# Interface mutations in a minibinder against RNA polymerase subunit epsilon

The binder covers one face of a β-sheet, an adjoining helix and nearby loops on DNA-directed RNA polymerase subunit epsilon from Leuconostoc mesenteroides subsp. mesenteroides. This surface presents aromatic rings among charged and polar side chains.

Target sequence: MIYKIYYQEHPERNPKRETTISMYIEAESLPQAREIIEENTEYNVEFIEELSDKAVTYEKANPNFEVTTF

Starting minibinder, 91 residues: GSPERYVSQNFDVDGRRLSFLAIFREYPDEPEIKVVISYGGEDVVLSFPADVSYEVVEEALREVGRHYSAEVRERLEEYLRALEEAFRELQ

In silico complex, binder last:
């Protein structure tokens, strides 16, 4: 399943301006997705959600789409 | 990935991270505005139609806020000012 992760790379550098970005990872469950990101990054994770099949199809049509691997 | 607009603010309340995140999602078949309140590792997620008014979102967030401490509600009011500005930019 594809999970979308909303996060900030450098939370100490974010006084007022928004720095939230997103990535996509493949995982078997939301707890697994959280474990993967927590084990491999120091990011400030704001939200994790599973994408619907329609959402995945839409995202894959974007040329910049990629699944992150660690 | 598709472009999305986010409105995010983060605070430290009672030694725990408090996070507000709004996602202005424009998926063709699933347009929505999603607002997430995260506190102490627990998420509350509200979903609205993409054409929802700020007033409806504001009321819903304040109602959820009634279940939190006064300090959390104070930060929510600060976040609501930023969220209102973002809604005005959509008009």
């Amino acid at each position: 399943m594809i999970y979308k992760i909303y996060y900030q790379e450098h939370p100490e550098r974010n006084p007022k301006r928004e720095t939230t970005i997103s990535m996509y990872i493949e995982a078997e469950s939301l707890p697994q997705a959280r474990e993967i990101i927590e084990e491999n990054t120091e990011y400030n994770v704001e939200f994790i959600e599973e994408l619907s099949d329609k959402a995945v199809t839409y995202e894959k049509a974007n040329p910049n789409f990629e699944v992150t691997t660690f | 990935g598709s472009p999305e607009r986010y409105v995010s603010q983060n605070f430290d309340v009672d030694g725990r991270r408090l996070s507000f995140l709004a996602i202005f999602r424009e998926y063709p078949d699933e347009p929505e505005i999603k607002v997430v309140i995260s506190y102490g590792g627990e998420d509350v997620v509200l979903s609205f139609p993409a054409d929802v008014s700020y007033e409806v979102v504001e009321e819903a967030l304040r109602e959820v806020g009634r279940h939190y401490s006064a300090e959390v509600r104070e930060r929510l009011e600060e976040y609501l000012r930023a969220l209102e500005e973002a809604f005005r930019e959509l008009q």

All structures and binding outcomes here are computed predictions, not measurements. Mutations are always in the binder, and each mutant is built on and compared with the working design, the best up to that point.

## The first two strands and neighboring loops

The first mutant changes glycine 1 to serine and tyrosine 6 to leucine. The glycine backbone hydrogen-bonds to target Asn62, while the tyrosine rests on target Tyr6, Thr20 and Ile21 and bonds to Ser22. In silico, affinity improves over the starting design, and both mutations are kept. The serine has no stable partner, and the leucine retains target Tyr6 and Thr20. A smaller nonpolar side chain appears sufficient here, but the contacts do not explain the gain.

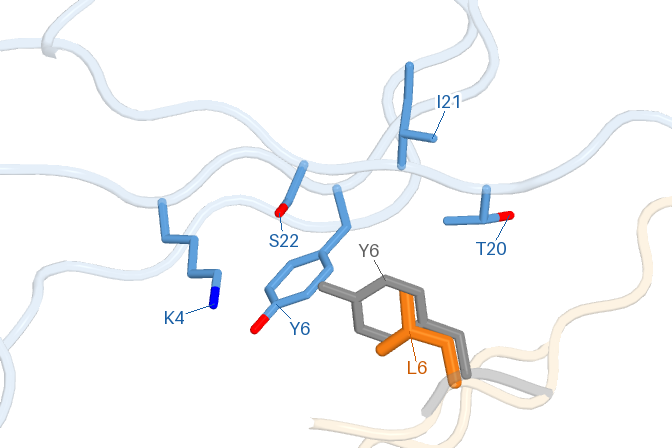
Tyrosine 6 to leucine, with the old side chain gray, the new one orange, and target Lys4, Tyr6, Thr20, Ile21 and Ser22 blue. Only one of the repeated predictions is pictured each time, with dashes for its possible hydrogen bonds; the text follows the consensus of the predictions, so the two can differ.

Arginine 25 to glutamine alters a loop residue that hydrogen-bonds to target Tyr6 and forms a salt bridge with Glu49. The model suggests that this binder is probably inferior, so the working design stands. Glutamine keeps the hydrogen bond but cannot supply the charge pair, which may matter in this setting.

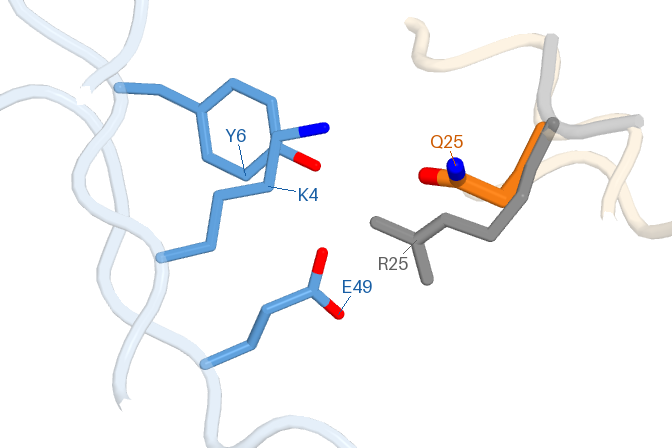
Arginine 25 to glutamine, with target Lys4, Tyr6 and Glu49.

Asparagine 10 to serine shortens a first-strand residue that touches target Pro15 and hydrogen-bonds to Asn44 and Glu46. Once it is made, the predicted interaction is strengthened, and the mutation carries forward. Serine loses target Asn44, keeps the other partners and adds a backbone-to-backbone bond with target Lys16, possibly because its size lets the main chains approach.

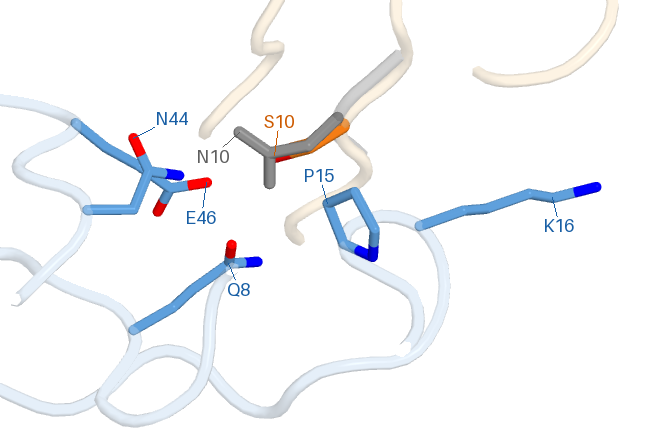
Asparagine 10 to serine, with target Pro15, Lys16, Asn44 and Glu46.

The next mutant combines serine 19 to isoleucine, glutamate 32 to proline and tyrosine 54 to phenylalanine. The second-strand serine grazes target Glu46; the loop glutamate and helical tyrosine make no lasting contact. The computed effect on binding is favorable, and all three enter the working design. Isoleucine packs against target Glu46, the other two remain out of contact, and binder Tyr27 gains target Lys4 and Leu51. Packing or loop shape could contribute, but no single mutation can be credited.

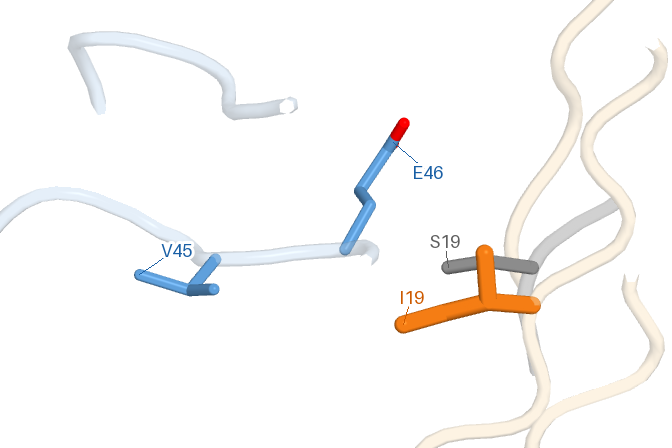
Serine 19 to isoleucine, with target Val45 and Glu46.

Leucine 21 to phenylalanine, aspartate 29 to tryptophan and glutamate 78 to tryptophan come together. The second-strand leucine lies against target Tyr6, while the loop aspartate and helical glutamate pair with target Lys54 and Lys16, respectively. Modelled affinity declines sharply, and the mutant is discarded. Phenylalanine reaches target Tyr6, Glu46 and Phe47, and the tryptophans lie against the lysines, with binder Trp29 also touching target Ala55 and Tyr58. Crowding or the lost salt bridges may outweigh this broader contact.

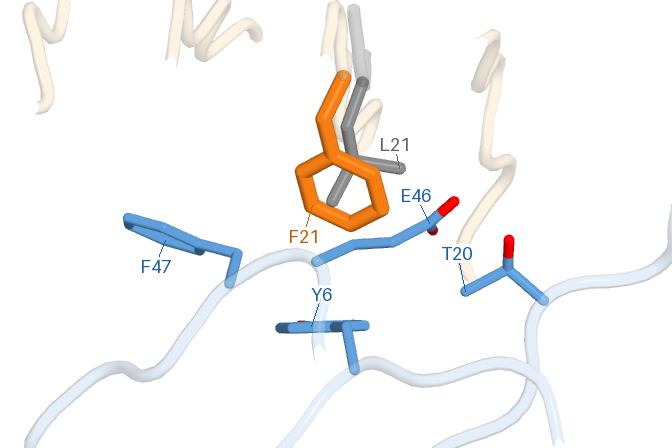
Leucine 21 to phenylalanine, with target Tyr6, Thr20, Glu46 and Phe47.

Isoleucine 19 to serine reverts the residue packed against target Glu46. The resulting binder is predicted to be on par with the working design, which keeps isoleucine. Serine only brushes that glutamate, but binder Ser10 gains contacts with target Pro15, Lys16 and Glu46, which may compensate.

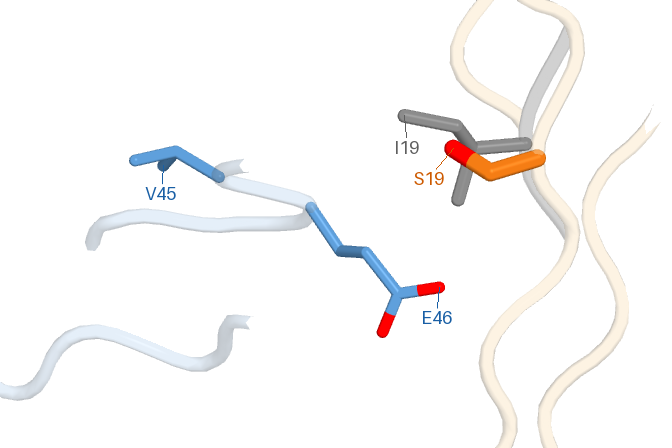
Isoleucine 19 to serine, with target Val45 and Glu46.

## The amino terminus and first helix

Serine 2 to leucine changes a residue whose backbone bonds to target Tyr58. With leucine in place, the modelled interaction is preserved, and serine stays. The same bond persists, as expected of a contact that needs no particular side chain.

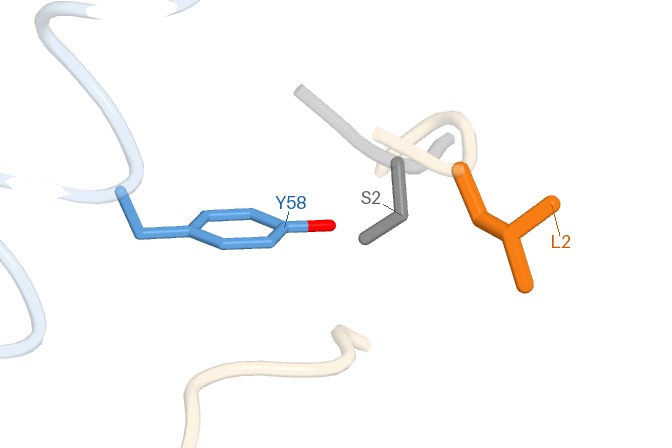
Serine 2 to leucine, with target Tyr58.

Glutamate 58 to lysine reverses a charge on the first helix, away from the interface. The predicted effect on binding is neutral, and the mutation is not kept. Lysine likewise finds no partner, which probably accounts for the result.

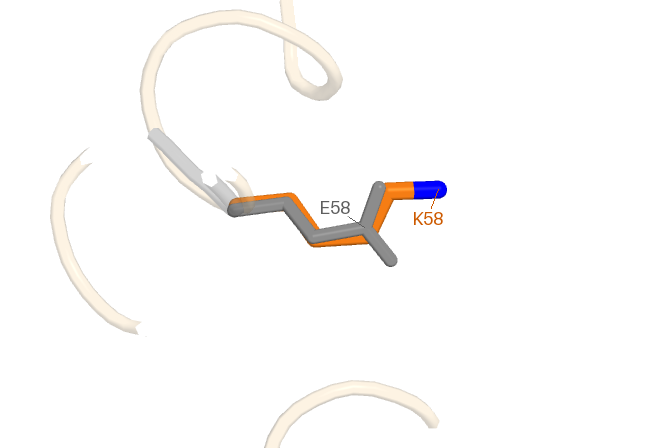
Glutamate 58 to lysine, with no target residue near enough to draw.

## The polar borders of the sheet

Arginine 5 to methionine, serine 10 to asparagine and arginine 25 to glutamine form one mutant. Binder Arg5 has no stable partner, and Ser10 now only skims target Pro15 and Lys16. Binder Arg25 engages target Tyr6 and Glu49 but sits near the positive Lys4. In silico, affinity improves slightly, and all three are adopted.

Methionine stays out of contact, asparagine touches target Pro15 and bonds to Asn44 and Glu46, and glutamine bonds to target Lys4. Relief of repulsion may offset the lost salt bridge. Two of these mutations run against earlier results, so either their value depends on the surrounding sequence or methionine compensates indirectly.

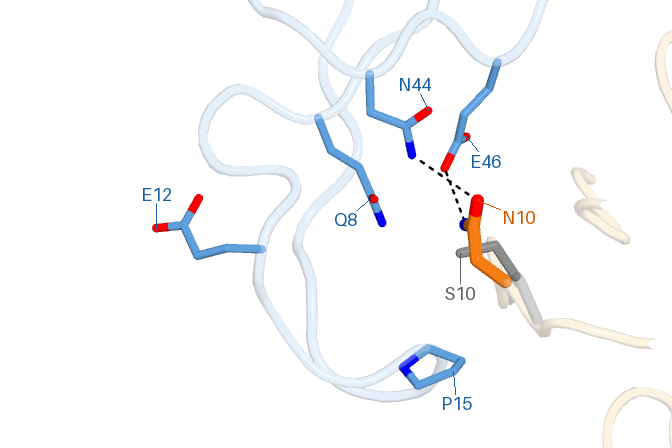
Serine 10 to asparagine, with target Pro15, Asn44 and Glu46.

Isoleucine 19 to serine, again replacing the side chain on target Glu46, is now made beside binder Asn10. The mutant is expected to be an inferior binder, and isoleucine stays. Serine hardly reaches the glutamate, and binder Asn10 loses its bond to target Asn44. Isoleucine's packing seems to matter more when no serine at binder position 10 can compensate.

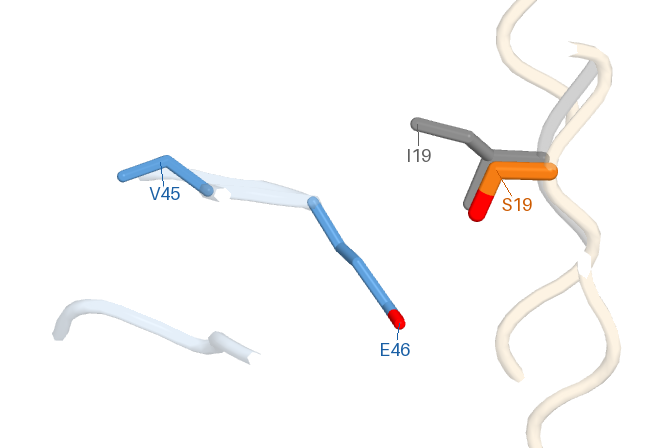
Isoleucine 19 to serine, beside target Val45 and Glu46.

Another mutant joins phenylalanine 11 to tyrosine, isoleucine 19 to lysine and glutamate 78 to aspartate. The phenylalanine has no consistent contact, the isoleucine covers target Glu46, and the glutamate pairs with target Lys16. After these changes, the predicted interaction holds level, and none is kept. Tyrosine touches target Lys16, and aspartate maintains the salt bridge. Lysine packs against target Glu46 and bonds to Asn44 and the Val45 backbone, so its hydrocarbon stem may substitute for isoleucine.

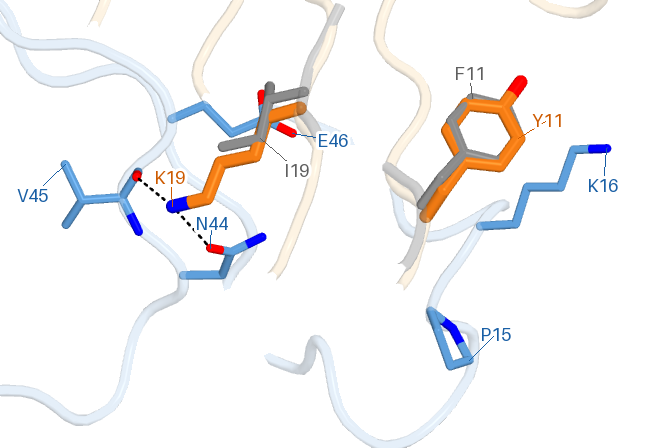
Isoleucine 19 to lysine and phenylalanine 11 to tyrosine, with target Lys16, Asn44, Val45 and Glu46.

## The amino terminus and sheet center

Serine 1 to methionine replaces a residue that touches and hydrogen-bonds to target Asn62. The computed effect on binding is neutral, leaving the working design unchanged. Methionine spreads over target Tyr58, Ala61 and Asn62, but packing at a presumably mobile chain end may be worth little.

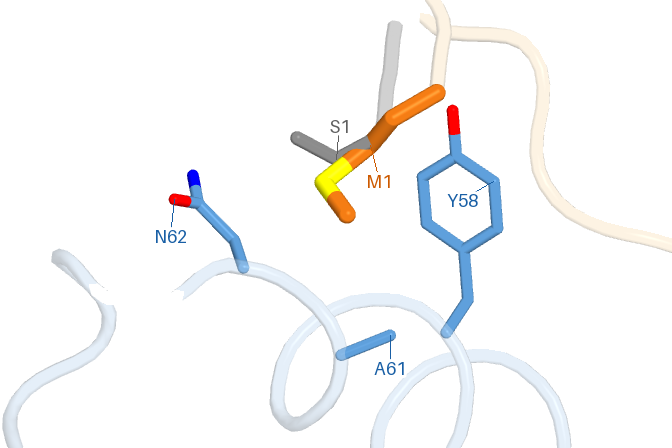
Serine 1 to methionine, with target Tyr58, Ala61 and Asn62.

Serine 1 to isoleucine, isoleucine 19 to valine and leucine 21 to arginine alter residues touching target Asn62, Glu46 and Tyr6, respectively. Predicted affinity falls far below that of the working design, and the set is dropped. All three keep those partners, and arginine adds a bond to target Thr20 and a salt bridge with Glu46. Binder Leu6 forms new backbone bonds with target Glu18 and Thr19, suggesting a shifted interface. Burying a long, charged side chain is a plausible cause, though arginine is not tested alone.

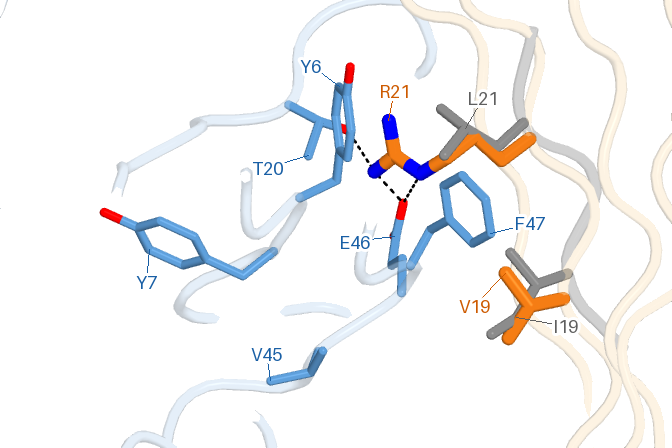
Leucine 21 to arginine and isoleucine 19 to valine, with target Tyr6, Thr20, Glu46 and Phe47.

Leucine 6 to tyrosine accompanies glutamate 58 to arginine and histidine 67 to arginine. The leucine contacts target Tyr6, Thr20 and Ile21, while neither helical residue engages the target. In predicted binding, the mutant matches the working design, which is retained. The arginines find no partner. Tyrosine adds a bond to target Ser22 as binder Glu4 loses target Ser22 and Lys4, perhaps an even exchange.

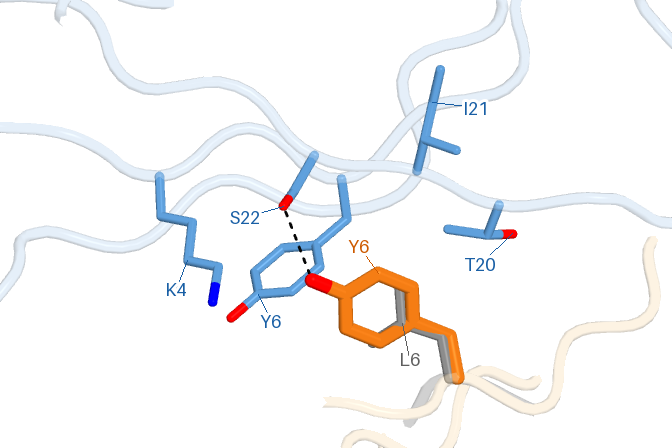
Leucine 6 to tyrosine, with target Lys4, Tyr6, Thr20, Ile21 and Ser22.

## The loops near the target helix

Glutamate 26 to asparagine and valine 57 to alanine change a loop residue that grazes target Tyr58 and a helical residue outside the interface. With both made, the modelled interaction is maintained, and neither is adopted. Their contacts are unchanged, consistent with peripheral roles.

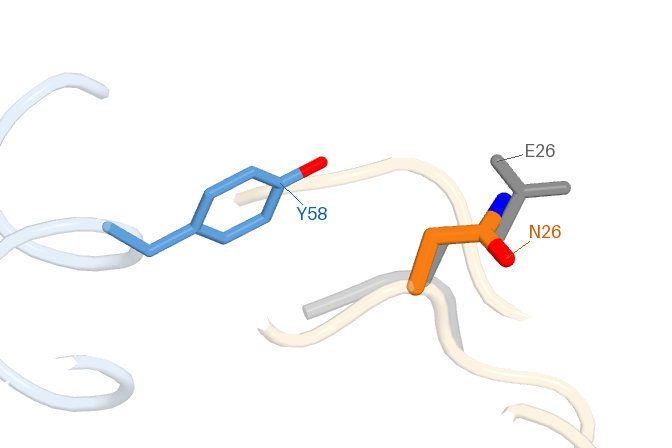
Glutamate 26 to asparagine, with target Tyr58.

Serine 1 to arginine and serine 2 to isoleucine replace residues that bond to target Asn62 and brush Tyr58, respectively. The expected effect on binding is neutral, so both serines remain. Arginine leans on target Tyr58 and the isoleucine backbone bonds to it, apparently trading one modest attachment for another.

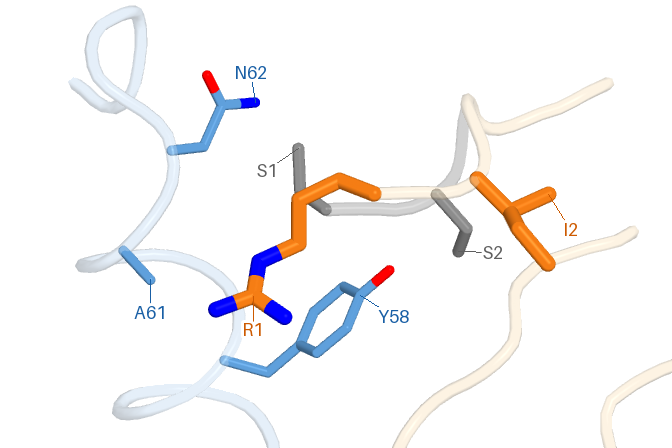
Serine 1 to arginine and serine 2 to isoleucine, with target Tyr58, Ala61 and Asn62.

Glutamate 4 to glutamine neutralizes a loop residue that forms a salt bridge with target Lys4 and bonds to Ser22. In silico, affinity improves slightly, and this becomes the working design. Glutamine hydrogen-bonds to both partners, while binder Ser1 gains target Tyr24 and Asn64. The amide may avoid repulsion from target Glu59, which lies near the glutamate in the starting complex.

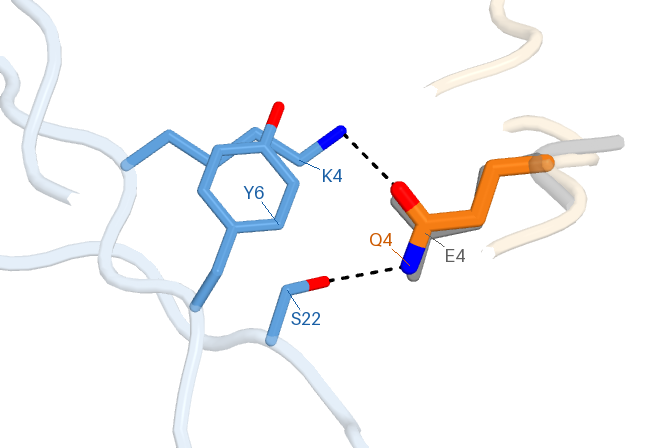
Glutamate 4 to glutamine, with target Lys4, Tyr6 and Ser22.

Serine 1 to glycine is paired with valine 64 to leucine. The serine rests on target Tyr24 and shares a backbone bond with Asn64; the helical valine has no target partner. The mutant presumably binds on par with the working design, according to the model, and is not adopted. Leucine stays out of contact, while the glycine backbone bonds to target Glu59 and Asn62, suggesting that the terminus has several comparable resting places.

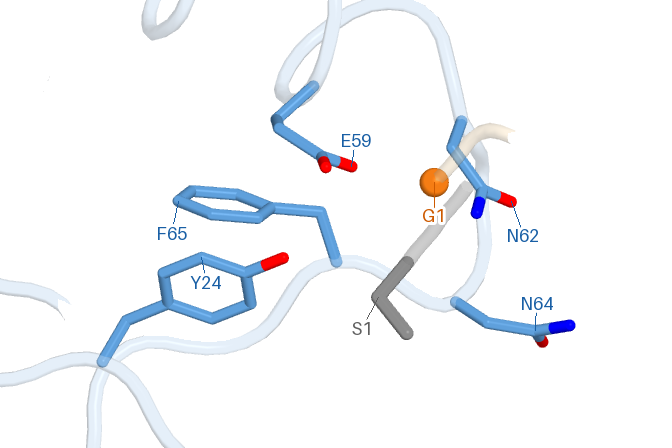
Serine 1 to glycine, with target Tyr24, Glu59, Asn62 and Asn64.

## The whole interface

The best design is the one produced by glutamate 4 to glutamine, and its predicted binding is far better than that of the start, with a confidently modelled interface. It differs from the start in carrying Ser1, Gln4, Met5, Leu6, Ile19, Gln25, Pro32 and Phe54.

Best design: SSPQMLVSQNFDVDGRRLIFLAIFQEYPDEPPIKVVISYGGEDVVLSFPADVSFEVVEEALREVGRHYSAEVRERLEEYLRALEEAFRELQ

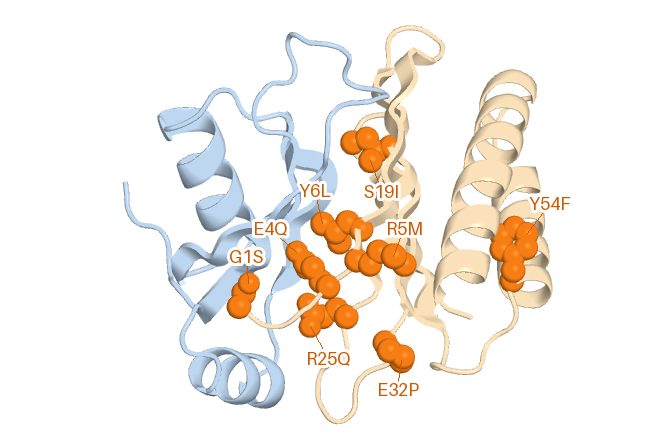
The final complex, with the target pale blue, the binder pale orange, and side chains that differ from the start as orange spheres.

The predictions favor a center of moderately sized aliphatic side chains, with binder Leu6, Leu21, Ile23, Val36 and Val45 covering target Tyr6 and Phe47. Binder position 6 also appears to accept tyrosine. Binder Tyr27 and Pro28 cover the target helix, though neither is varied. Alongside binder Asn10, position 19 favors enough hydrocarbon to pack against target Glu46.

Around this center, the favored design uses neutral amides: binder Gln4 and Gln25 at target Lys4, and binder Asn10 at target Asn44 and Glu46. The preferences at positions 10 and 25 may depend on context. Acidic binder residues 29 and 78 pair with target Lys54 and Lys16.

Larger side chains at binder positions 1 and 2, or added positive charge on the first helix, bring no predicted benefit. The clearest thing to avoid is an aromatic or long, charged residue at binder position 21: both large predicted losses include one, although each also carries other mutations.